# Design review: a minibinder for a glucose-family PTS IIA component

The site asks a binder to cover aromatic and aliphatic side chains interspersed with acidic and polar groups, which are costly to separate from water. It belongs to a glucose-family IIA component of the sugar phosphotransferase system (PTS) from Bacillota, and the sequence used may represent one domain of that protein.

Target sequence: MGIFKKKIEINCPIEGKVSPLEYCPDEVFSKGMTGEGVVIFPTGNIVYAPYDCKVEFIFESKHAIALKGSGIECLIHVGLDTNVLKGNGFKVFVEAGENVKQGDKLIEFDIMVLKKHHCIDATPFVFTNLNRRDITVDQYGMVDANIPFITIERK

The starting 72-residue minibinder: MSLEELIEKGAEALRKVFPDRRPVIEDSSKPDSVMVFLYPDPDKPPDESDDRVREYLIPKERLKEAIEKYLN

Here is the predicted structure of the unmutated complex.
């Protein structure tokens, strides 16, 4: 029997600098074509589950992961143009269809591999489906991994 | 709208958004989303071996919104 929460607390999935999504240097993300959210410039190298969810989709190059839970869907896309790495520098600890808890390790990435291949480390974290909910970014700037920083509420 | 119509009109809309790119849209394994590929040369056939191609997983509903905004 589930608990219907009016608020969903979202943890920061990667230690880094959180900035408004419109400042992402990729217009598909910054124009909101994938959804609302933030861009994170990582200082850590591990992606954690931001809330209790199911792994819905892992990109073939392991650089991005789609998650679904609590009636919302999100995408974490490590770096920009990182699909060209073809998995180099990425390690995935989960499989599509797996249920994960908030704080579980999902992806580990090697920032030096991104730099070697001239990939921008800007990492969109976007909600691809808010299911008519409101999003509030509670903290911008430097945020540690697994610290609550976004609130999603029913209207 | 049909999947074929979504792909056709979506690519037309994205050509207006990204005039320096050539968009190609395919259905994805995630039923509510499509894969969008942005090739770097708008005047040349897509080259699947080109490492400069950018790929995105885009919700079908957001592609429909782009169609309405840029084609209407």

All structures and effects on binding described here are computed, not measured. Each candidate is made from, and compared with, the running best, which is initially the starting design. Target residues are labelled as such, and all others belong to the binder.

## 1. Glu55Ile

Glu55Ile is predicted to strengthen binding and becomes the running best. On the binder's third strand, glutamate touches and hydrogen-bonds to target Asn83, while isoleucine keeps the contact without the bond. Shedding a negative charge near an acidic surface may help in this background, though the contacts do not establish a cause.

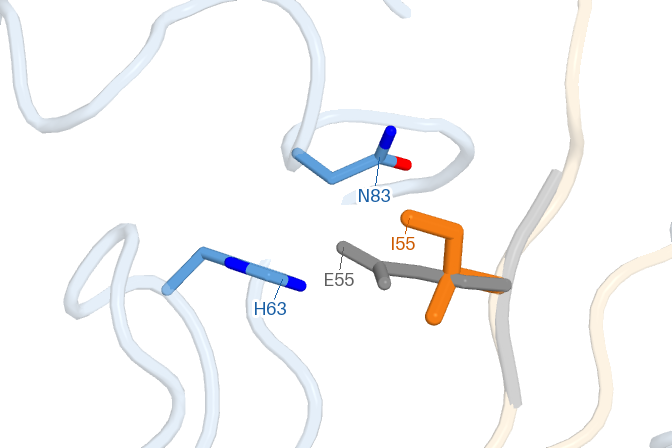
Glu55Ile, with the old side chain in gray, the new one in orange, and target His63 and Asn83 in blue. The close-ups each come from a single predicted structure, whose polar contacts are dashed; the description keeps to bonds found in a majority of the models.

## 2. Tyr56Leu

Tyr56Leu is a far poorer predicted binder and is dropped. The third-strand tyrosine lies against target Asp26, Val28 and Phe29 and hydrogen-bonds to the aspartate. Leucine has neither the ring nor the hydroxyl, and this binder cannot be placed reliably on the target.

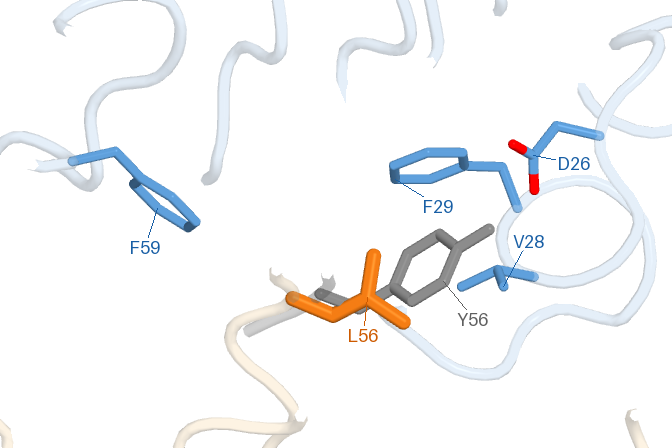
Tyr56Leu beside target Asp26, Val28, Phe29 and Phe59.

## 3. Ser29Val/Arg54Phe/Leu57Tyr

Ser29Val/Arg54Phe/Leu57Tyr is predicted to weaken binding greatly and is set aside. In the running best, Ser29 touches target Phe57, Arg54 forms a salt bridge with target Asp81, and Leu57 rests on target Phe57 and Phe59. No dependable bound arrangement emerges afterward. The missing charge or crowding by tyrosine could be responsible, but the effects cannot be separated.

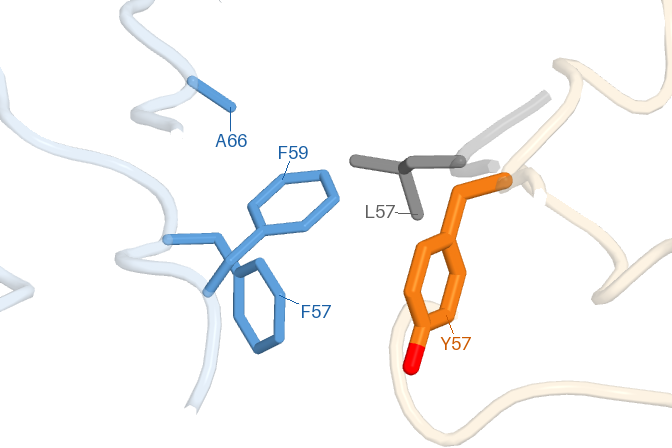
Leu57Tyr with target Phe57, Phe59 and Ala66.

## 4. Val53Gln/Ile55Gln/Tyr56Thr

Val53Gln/Ile55Gln/Tyr56Thr is a much poorer predicted binder, so the running best stands. Val53 and Ile55 originally lie by target Asn83, and Tyr56 bonds to target Asp26. The mutant's placement is uncertain. Threonine is plausibly too short to stand in for tyrosine, although the glutamines may also contribute.

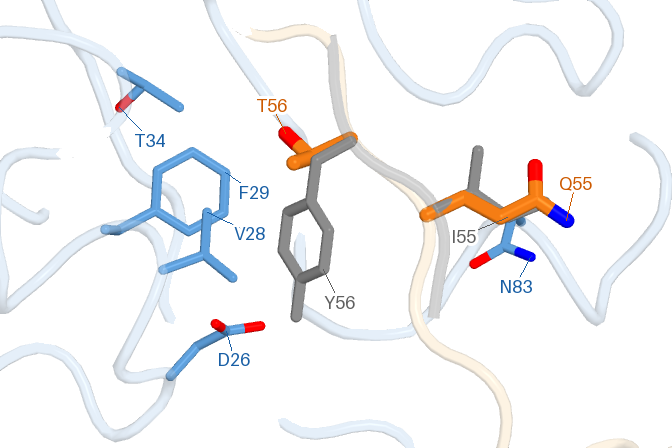
Tyr56Thr and Ile55Gln with target Asp26, Val28, Phe29, Thr34 and Asn83.

## 5. Asp32Glu/Ile58Leu/Ala66Val

Asp32Glu/Ile58Leu/Ala66Val leaves predicted binding about the same and is not kept. Loop residue Asp32 sits near the like charge of target Glu73, whereas glutamate finds no consistent partner. Leu58 and Val66 make fuller contact with target Met33, and Leu58 also with target Thr34. Meanwhile Leu57 loses target Phe57, so gains and losses may cancel.

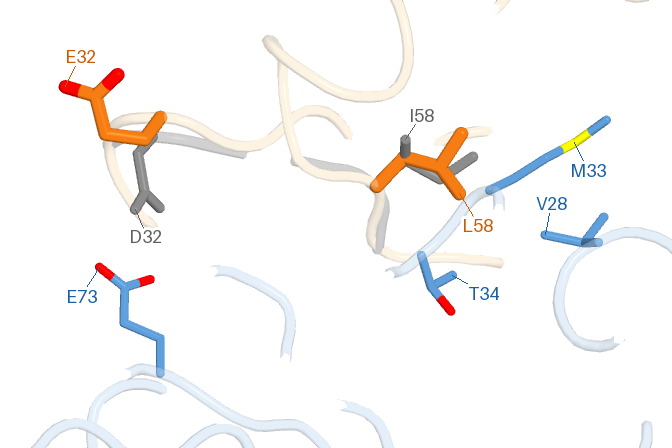
Ile58Leu and Asp32Glu with target Val28, Met33, Thr34 and Glu73.

## 6. Asp51Glu

With Asp51Glu, predicted binding is essentially unchanged, and the running best stays. The loop aspartate only grazes target Val84 and Lys86, and glutamate grazes just the valine. A conservative change at the rim appears to matter little.

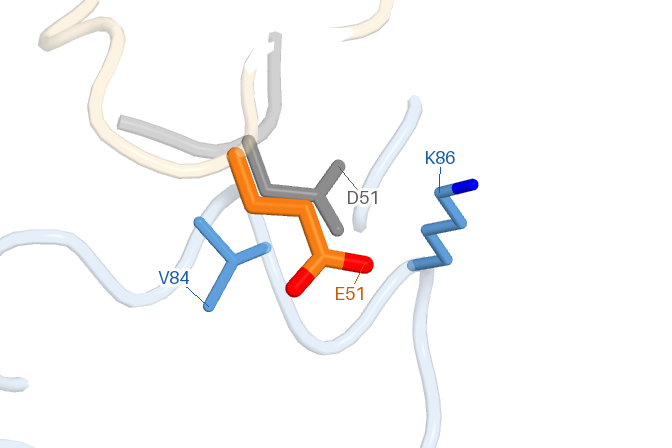
Asp51Glu near target Val84 and Lys86.

## 7. Leu38Val

Leu38Val is predicted to diminish binding and is discarded. Leucine on the second strand just reaches target Val28, while valine makes no lasting contact. So faint a contact hardly explains the result, and altered packing within the binder is another possibility.

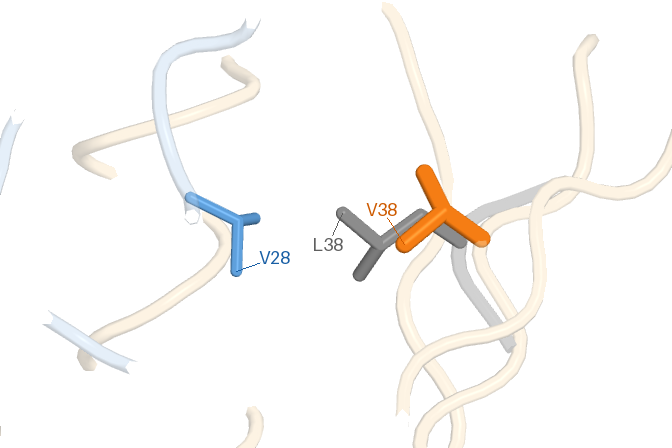
Leu38Val with target Val28.

## 8. Ser29Pro/Asp51Pro/Arg62Lys

Ser29Pro/Asp51Pro/Arg62Lys is a better predicted binder, and all three mutations carry forward. Position 29 gives up steady contact with target Phe57, Pro51 only brushes target Val84, and Lys62 on the second helix meets target Met33 as arginine does. These contacts do not explain the gain. The prolines may stiffen their loops, but no single mutation can be credited.

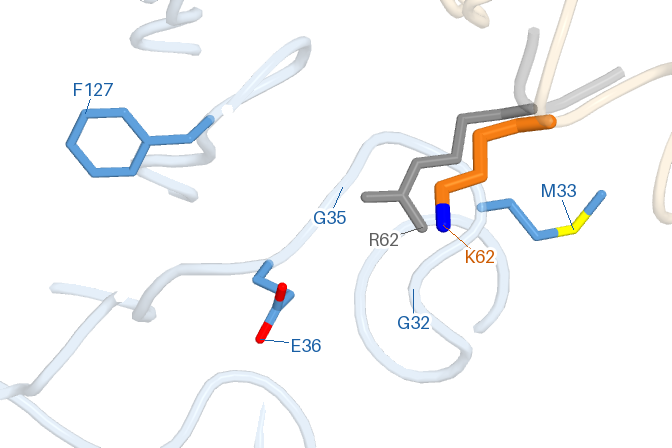
Arg62Lys among target Gly32, Met33, Gly35, Glu36 and Phe127.

## 9. Ile55Glu

The reversion Ile55Glu makes no clear difference to predicted binding, and isoleucine is retained. Both side chains lie against target Asn83. The advantage of isoleucine in candidate 1 therefore seems to depend on the surrounding sequence.

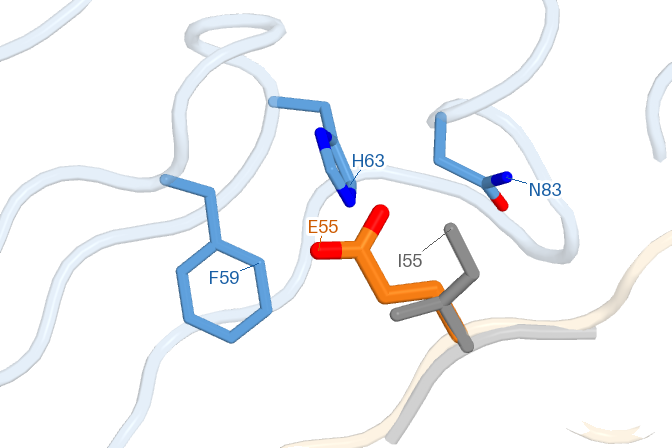
Ile55Glu with target Phe59, His63 and Asn83.

## 10. Phe18Trp/Leu38Tyr/Arg54Asp

Phe18Trp/Leu38Tyr/Arg54Asp is predicted to diminish binding sharply and is dropped. Tryptophan at loop position 18 trades target Met33 for target Asp26, and Tyr38 leans on target Val28. Val17 and Met35 gain contacts, while Leu57 loses target Phe57. Asp54 replaces the salt bridge with a negative charge near target Asp26 and Asp81. That repulsion is a likely cause, though it is not tested alone.

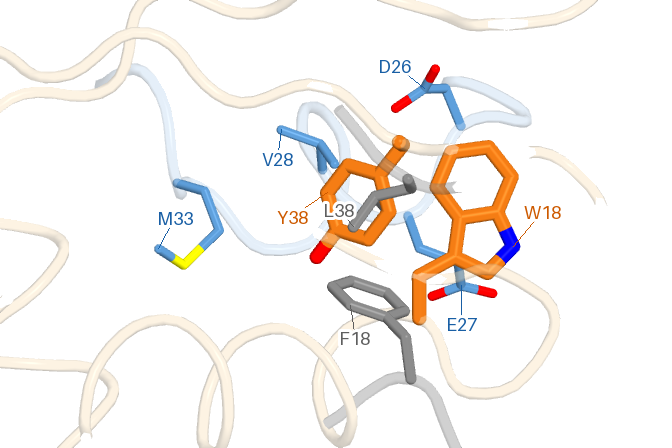
Phe18Trp and Leu38Tyr with target Asp26, Glu27, Val28 and Met33.

## 11. Pro59Lys

Pro59Lys gives a far poorer predicted binder and is not adopted. The third-strand proline sits against target Thr34 and Thr128, and lysine keeps only the latter. Lys62 also leaves target Met33, although Met35 and Val53 gain contacts. A long, charged side chain seems ill suited to the space by these threonines.

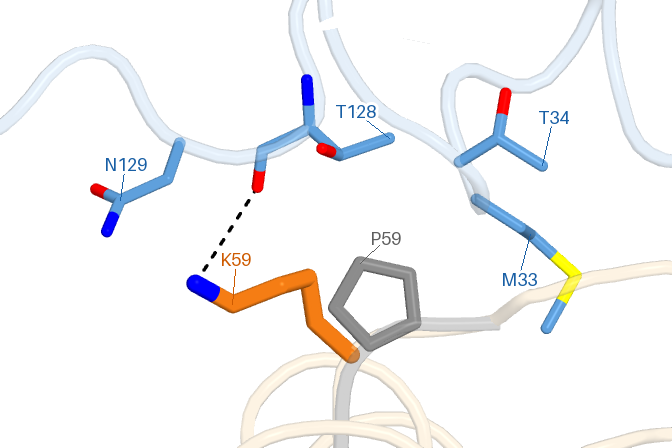
Pro59Lys with target Met33, Thr34, Thr128 and Asn129.

## 12. Tyr56Phe

Tyr56Phe is predicted to weaken binding greatly, so tyrosine stays. The ring still touches target Asp26, Val28 and Phe29, but the hydrogen bond to the aspartate disappears. Phe18 also loses target Met33, and Arg54 fits less closely against target Asp81. Since only a hydroxyl is removed, the likely lesson is that covering this carboxylate requires giving it a hydrogen-bond donor.

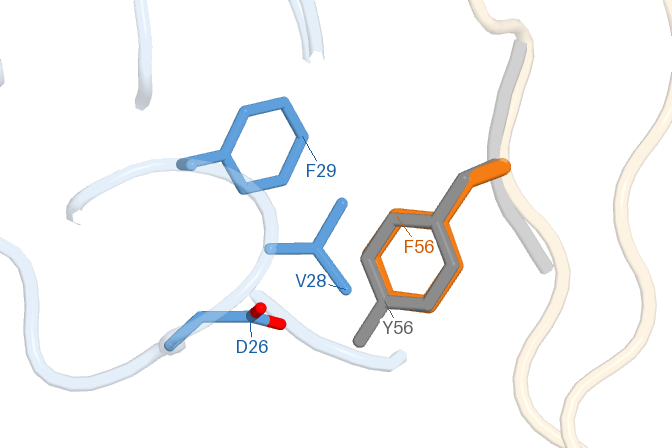
Tyr56Phe against target Asp26, Val28 and Phe29.

## 13. Leu57Val

Leu57Val is a poorer predicted binder and is set aside. Valine still meets target Phe57 and Phe59. Elsewhere, Lys30 and Ile58 gain contacts while Arg54 loses its close fit to target Asp81. The shorter side chain may fill the aromatic patch less well, though its unchanged partners leave this uncertain.

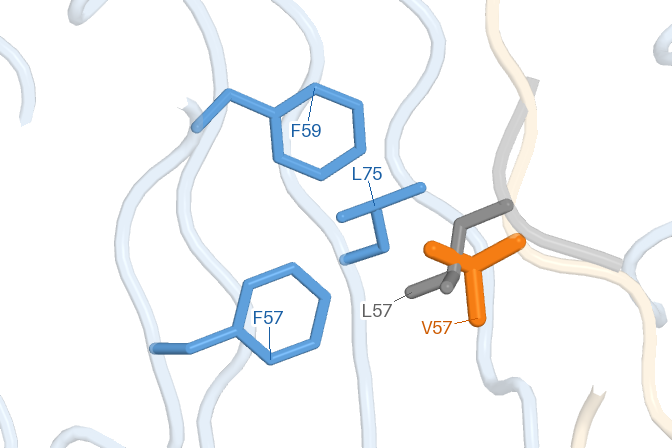
Leu57Val with target Phe57, Phe59 and Leu75.

## 14. Lys30Val

Lys30Val is predicted to boost binding and joins the running best. Valine keeps the loop against target Glu56 but gives up lysine's salt bridges to target Glu56 and Glu73. Met35 now reaches target Phe59, Val53 makes a backbone hydrogen bond to target Asn83, and Leu57 exchanges target Phe57 for target Leu75, while Phe18 loses target Glu27. The binder may settle into a fit worth more than the salt bridges, which often contribute little when exposed to water.

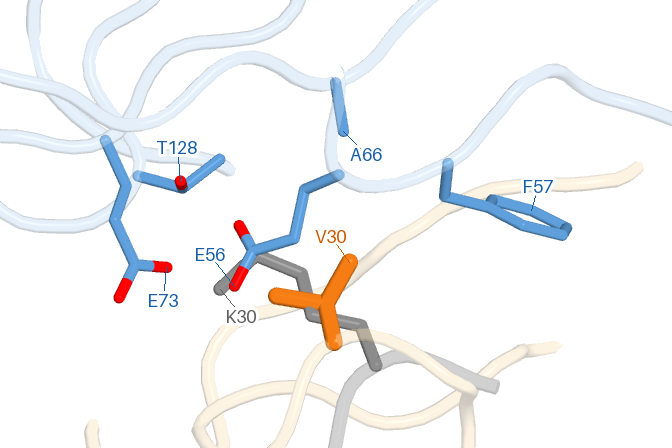
Lys30Val with target Glu56, Phe57, Ala66, Glu73 and Thr128.

## 15. Tyr56Leu

In this background, Tyr56Leu is again a far poorer predicted binder and is discarded. Leucine retains target Val28 but loses target Phe29 and Asp26, including the hydrogen bond. A new salt bridge from Arg54 to that aspartate apparently cannot compensate.

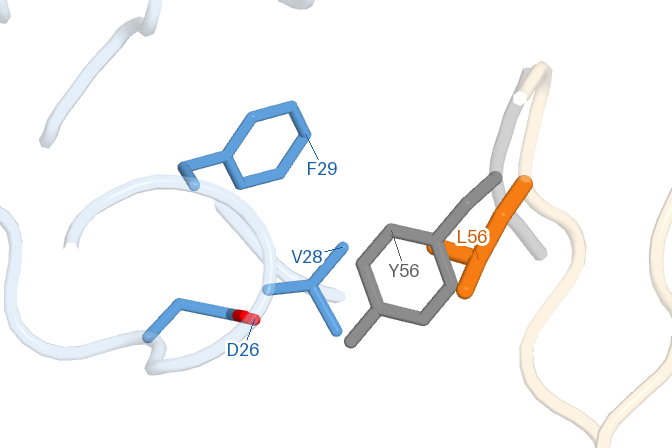
Tyr56Leu with target Asp26, Val28 and Phe29.

## 16. Pro29Ile

Pro29Ile is predicted to weaken binding, and proline remains. In the running best, Pro29 now touches target Phe57. Isoleucine does too, but Leu57 loses target Leu75. Proline may hold the loop in a shape that helps seat the third strand.

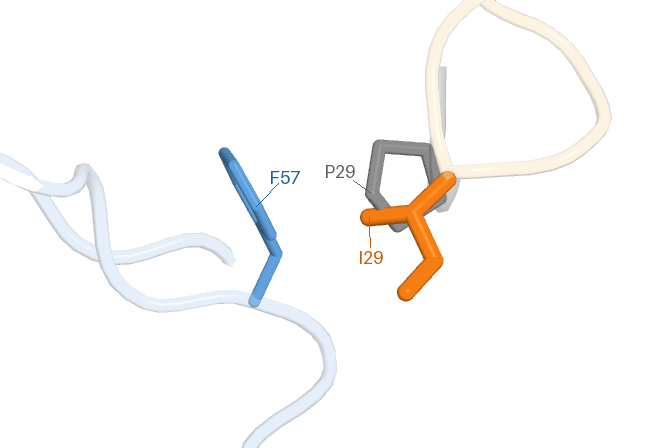
Pro29Ile beside target Phe57.

## 17. Arg54Val/Tyr56Gln/Pro59Leu

Arg54Val/Tyr56Gln/Pro59Leu is predicted to bind about as well as the running best and does not replace it. Val54 touches target Asp81 without a salt bridge. Gln56 loses target Phe29 but keeps target Val28 and the hydrogen bond to target Asp26, supporting the idea that a donor matters here. Leu59 preserves proline's contacts and adds a backbone-to-backbone hydrogen bond with target Met33. Among other shifts, Ile55 gains a backbone bond to target Asn83, so new bonds may offset the losses.

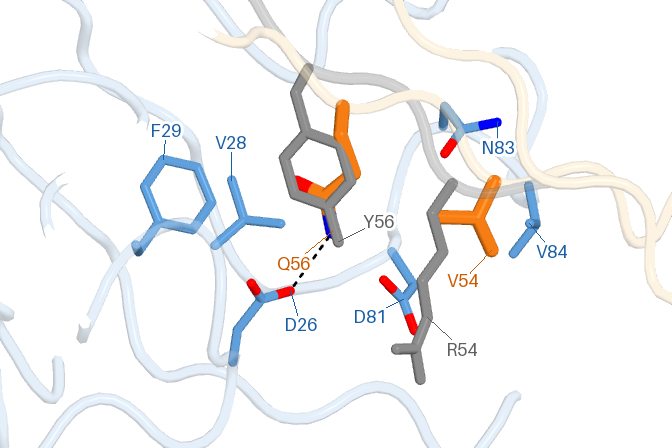
Tyr56Gln and Arg54Val with target Asp26, Val28, Phe29, Asp81, Asn83 and Val84.

## 18. Arg54Ala/Ile55Val/Tyr56Leu

Arg54Ala/Ile55Val/Tyr56Leu is predicted to diminish binding severely and is dropped. Ala54 forfeits the salt bridge and scarcely reaches target Asp81, while Val55 adds contact with target Phe59. Leu56 meets target Val28 and Phe29 but cannot bond to target Asp26. That absence fits the earlier results, although the other mutations may share the cost.

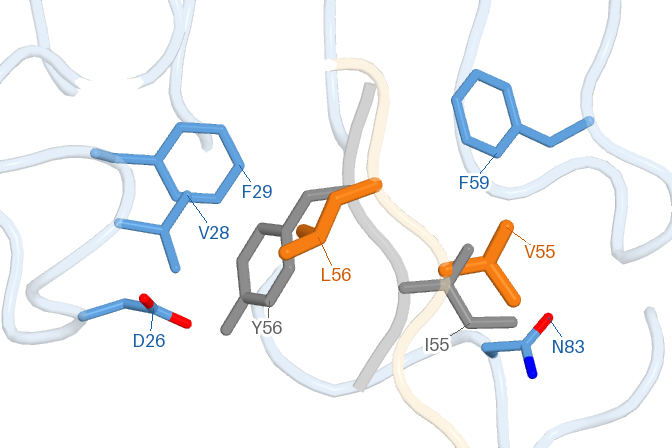
Tyr56Leu and Ile55Val with target Asp26, Val28, Phe29, Phe59 and Asn83.

## 19. Ile55Ala/Leu57Lys/Ile58Val

Ile55Ala/Leu57Lys/Ile58Val is a much poorer predicted binder and is not kept. Beforehand, Ile55 meets target Asn83, Leu57 covers target Phe59 and Leu75, and Ile58 skims target Val28, Met33 and Thr34. The mutant yields no trustworthy complex. A charge on the hydrophobic patch is a plausible cause, as is the trimming of both isoleucines.

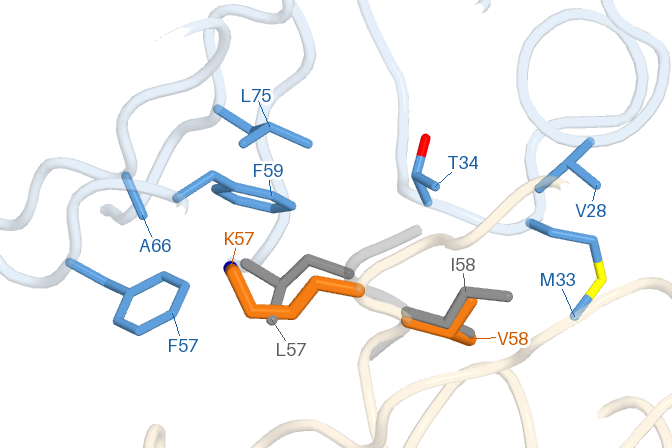
Leu57Lys and Ile58Val with target Val28, Met33, Thr34, Phe57, Phe59 and Leu75.

## The overall best design

Candidate 14 is the overall best and a far better predicted binder than the starting design, with a confidently modelled interface. It carries Ser29Pro/Lys30Val/Asp51Pro/Glu55Ile/Arg62Lys.

Final sequence: MSLEELIEKGAEALRKVFPDRRPVIEDSPVPDSVMVFLYPDPDKPPDESDPRVRIYLIPKEKLKEAIEKYLN

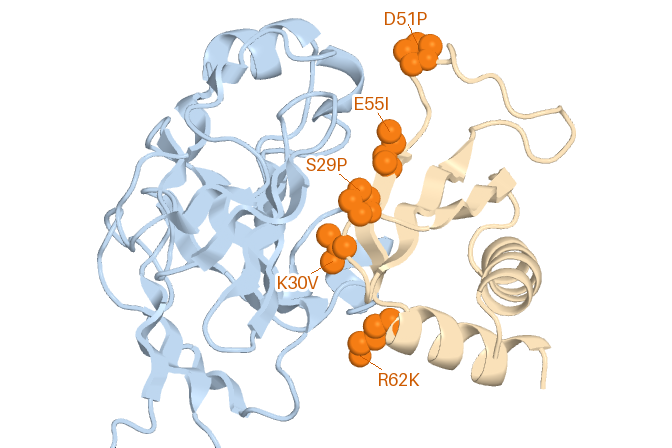
The whole final complex, with the target in pale blue, the binder in pale orange, and side chains that differ from the start as orange spheres.

## What this target wants

The predictions favor an interface carried by the binder's third strand. Position 56 should hydrogen-bond to target Asp26 while covering target Val28. Tyrosine does both, as does glutamine in one combination. Position 57 favors leucine on the patch around target Phe59 and Leu75. Position 59 suits proline against target Thr34 and Thr128, and position 54 suits arginine beside target Asp81, although Leu59 and Val54 are tolerated together with Gln56. Position 55, by target Asn83, is more permissive.

Around the strand, the predictions favor Pro29 and Val30 near target Phe57 and Glu56, respectively, with Met35 on the aromatic patch and Phe18 and Lys62 against target Met33. They disfavor removing the donor at binder position 56, placing lysine at 59, and shortening Leu38 or Leu57 to valine. An acid at 54 and lysine or tyrosine at 57 also look risky, though that evidence comes only from combined mutations. Despite the site's acidity, close fit and a well-placed hydrogen bond appear to count for more than pairing every carboxylate with a positive charge.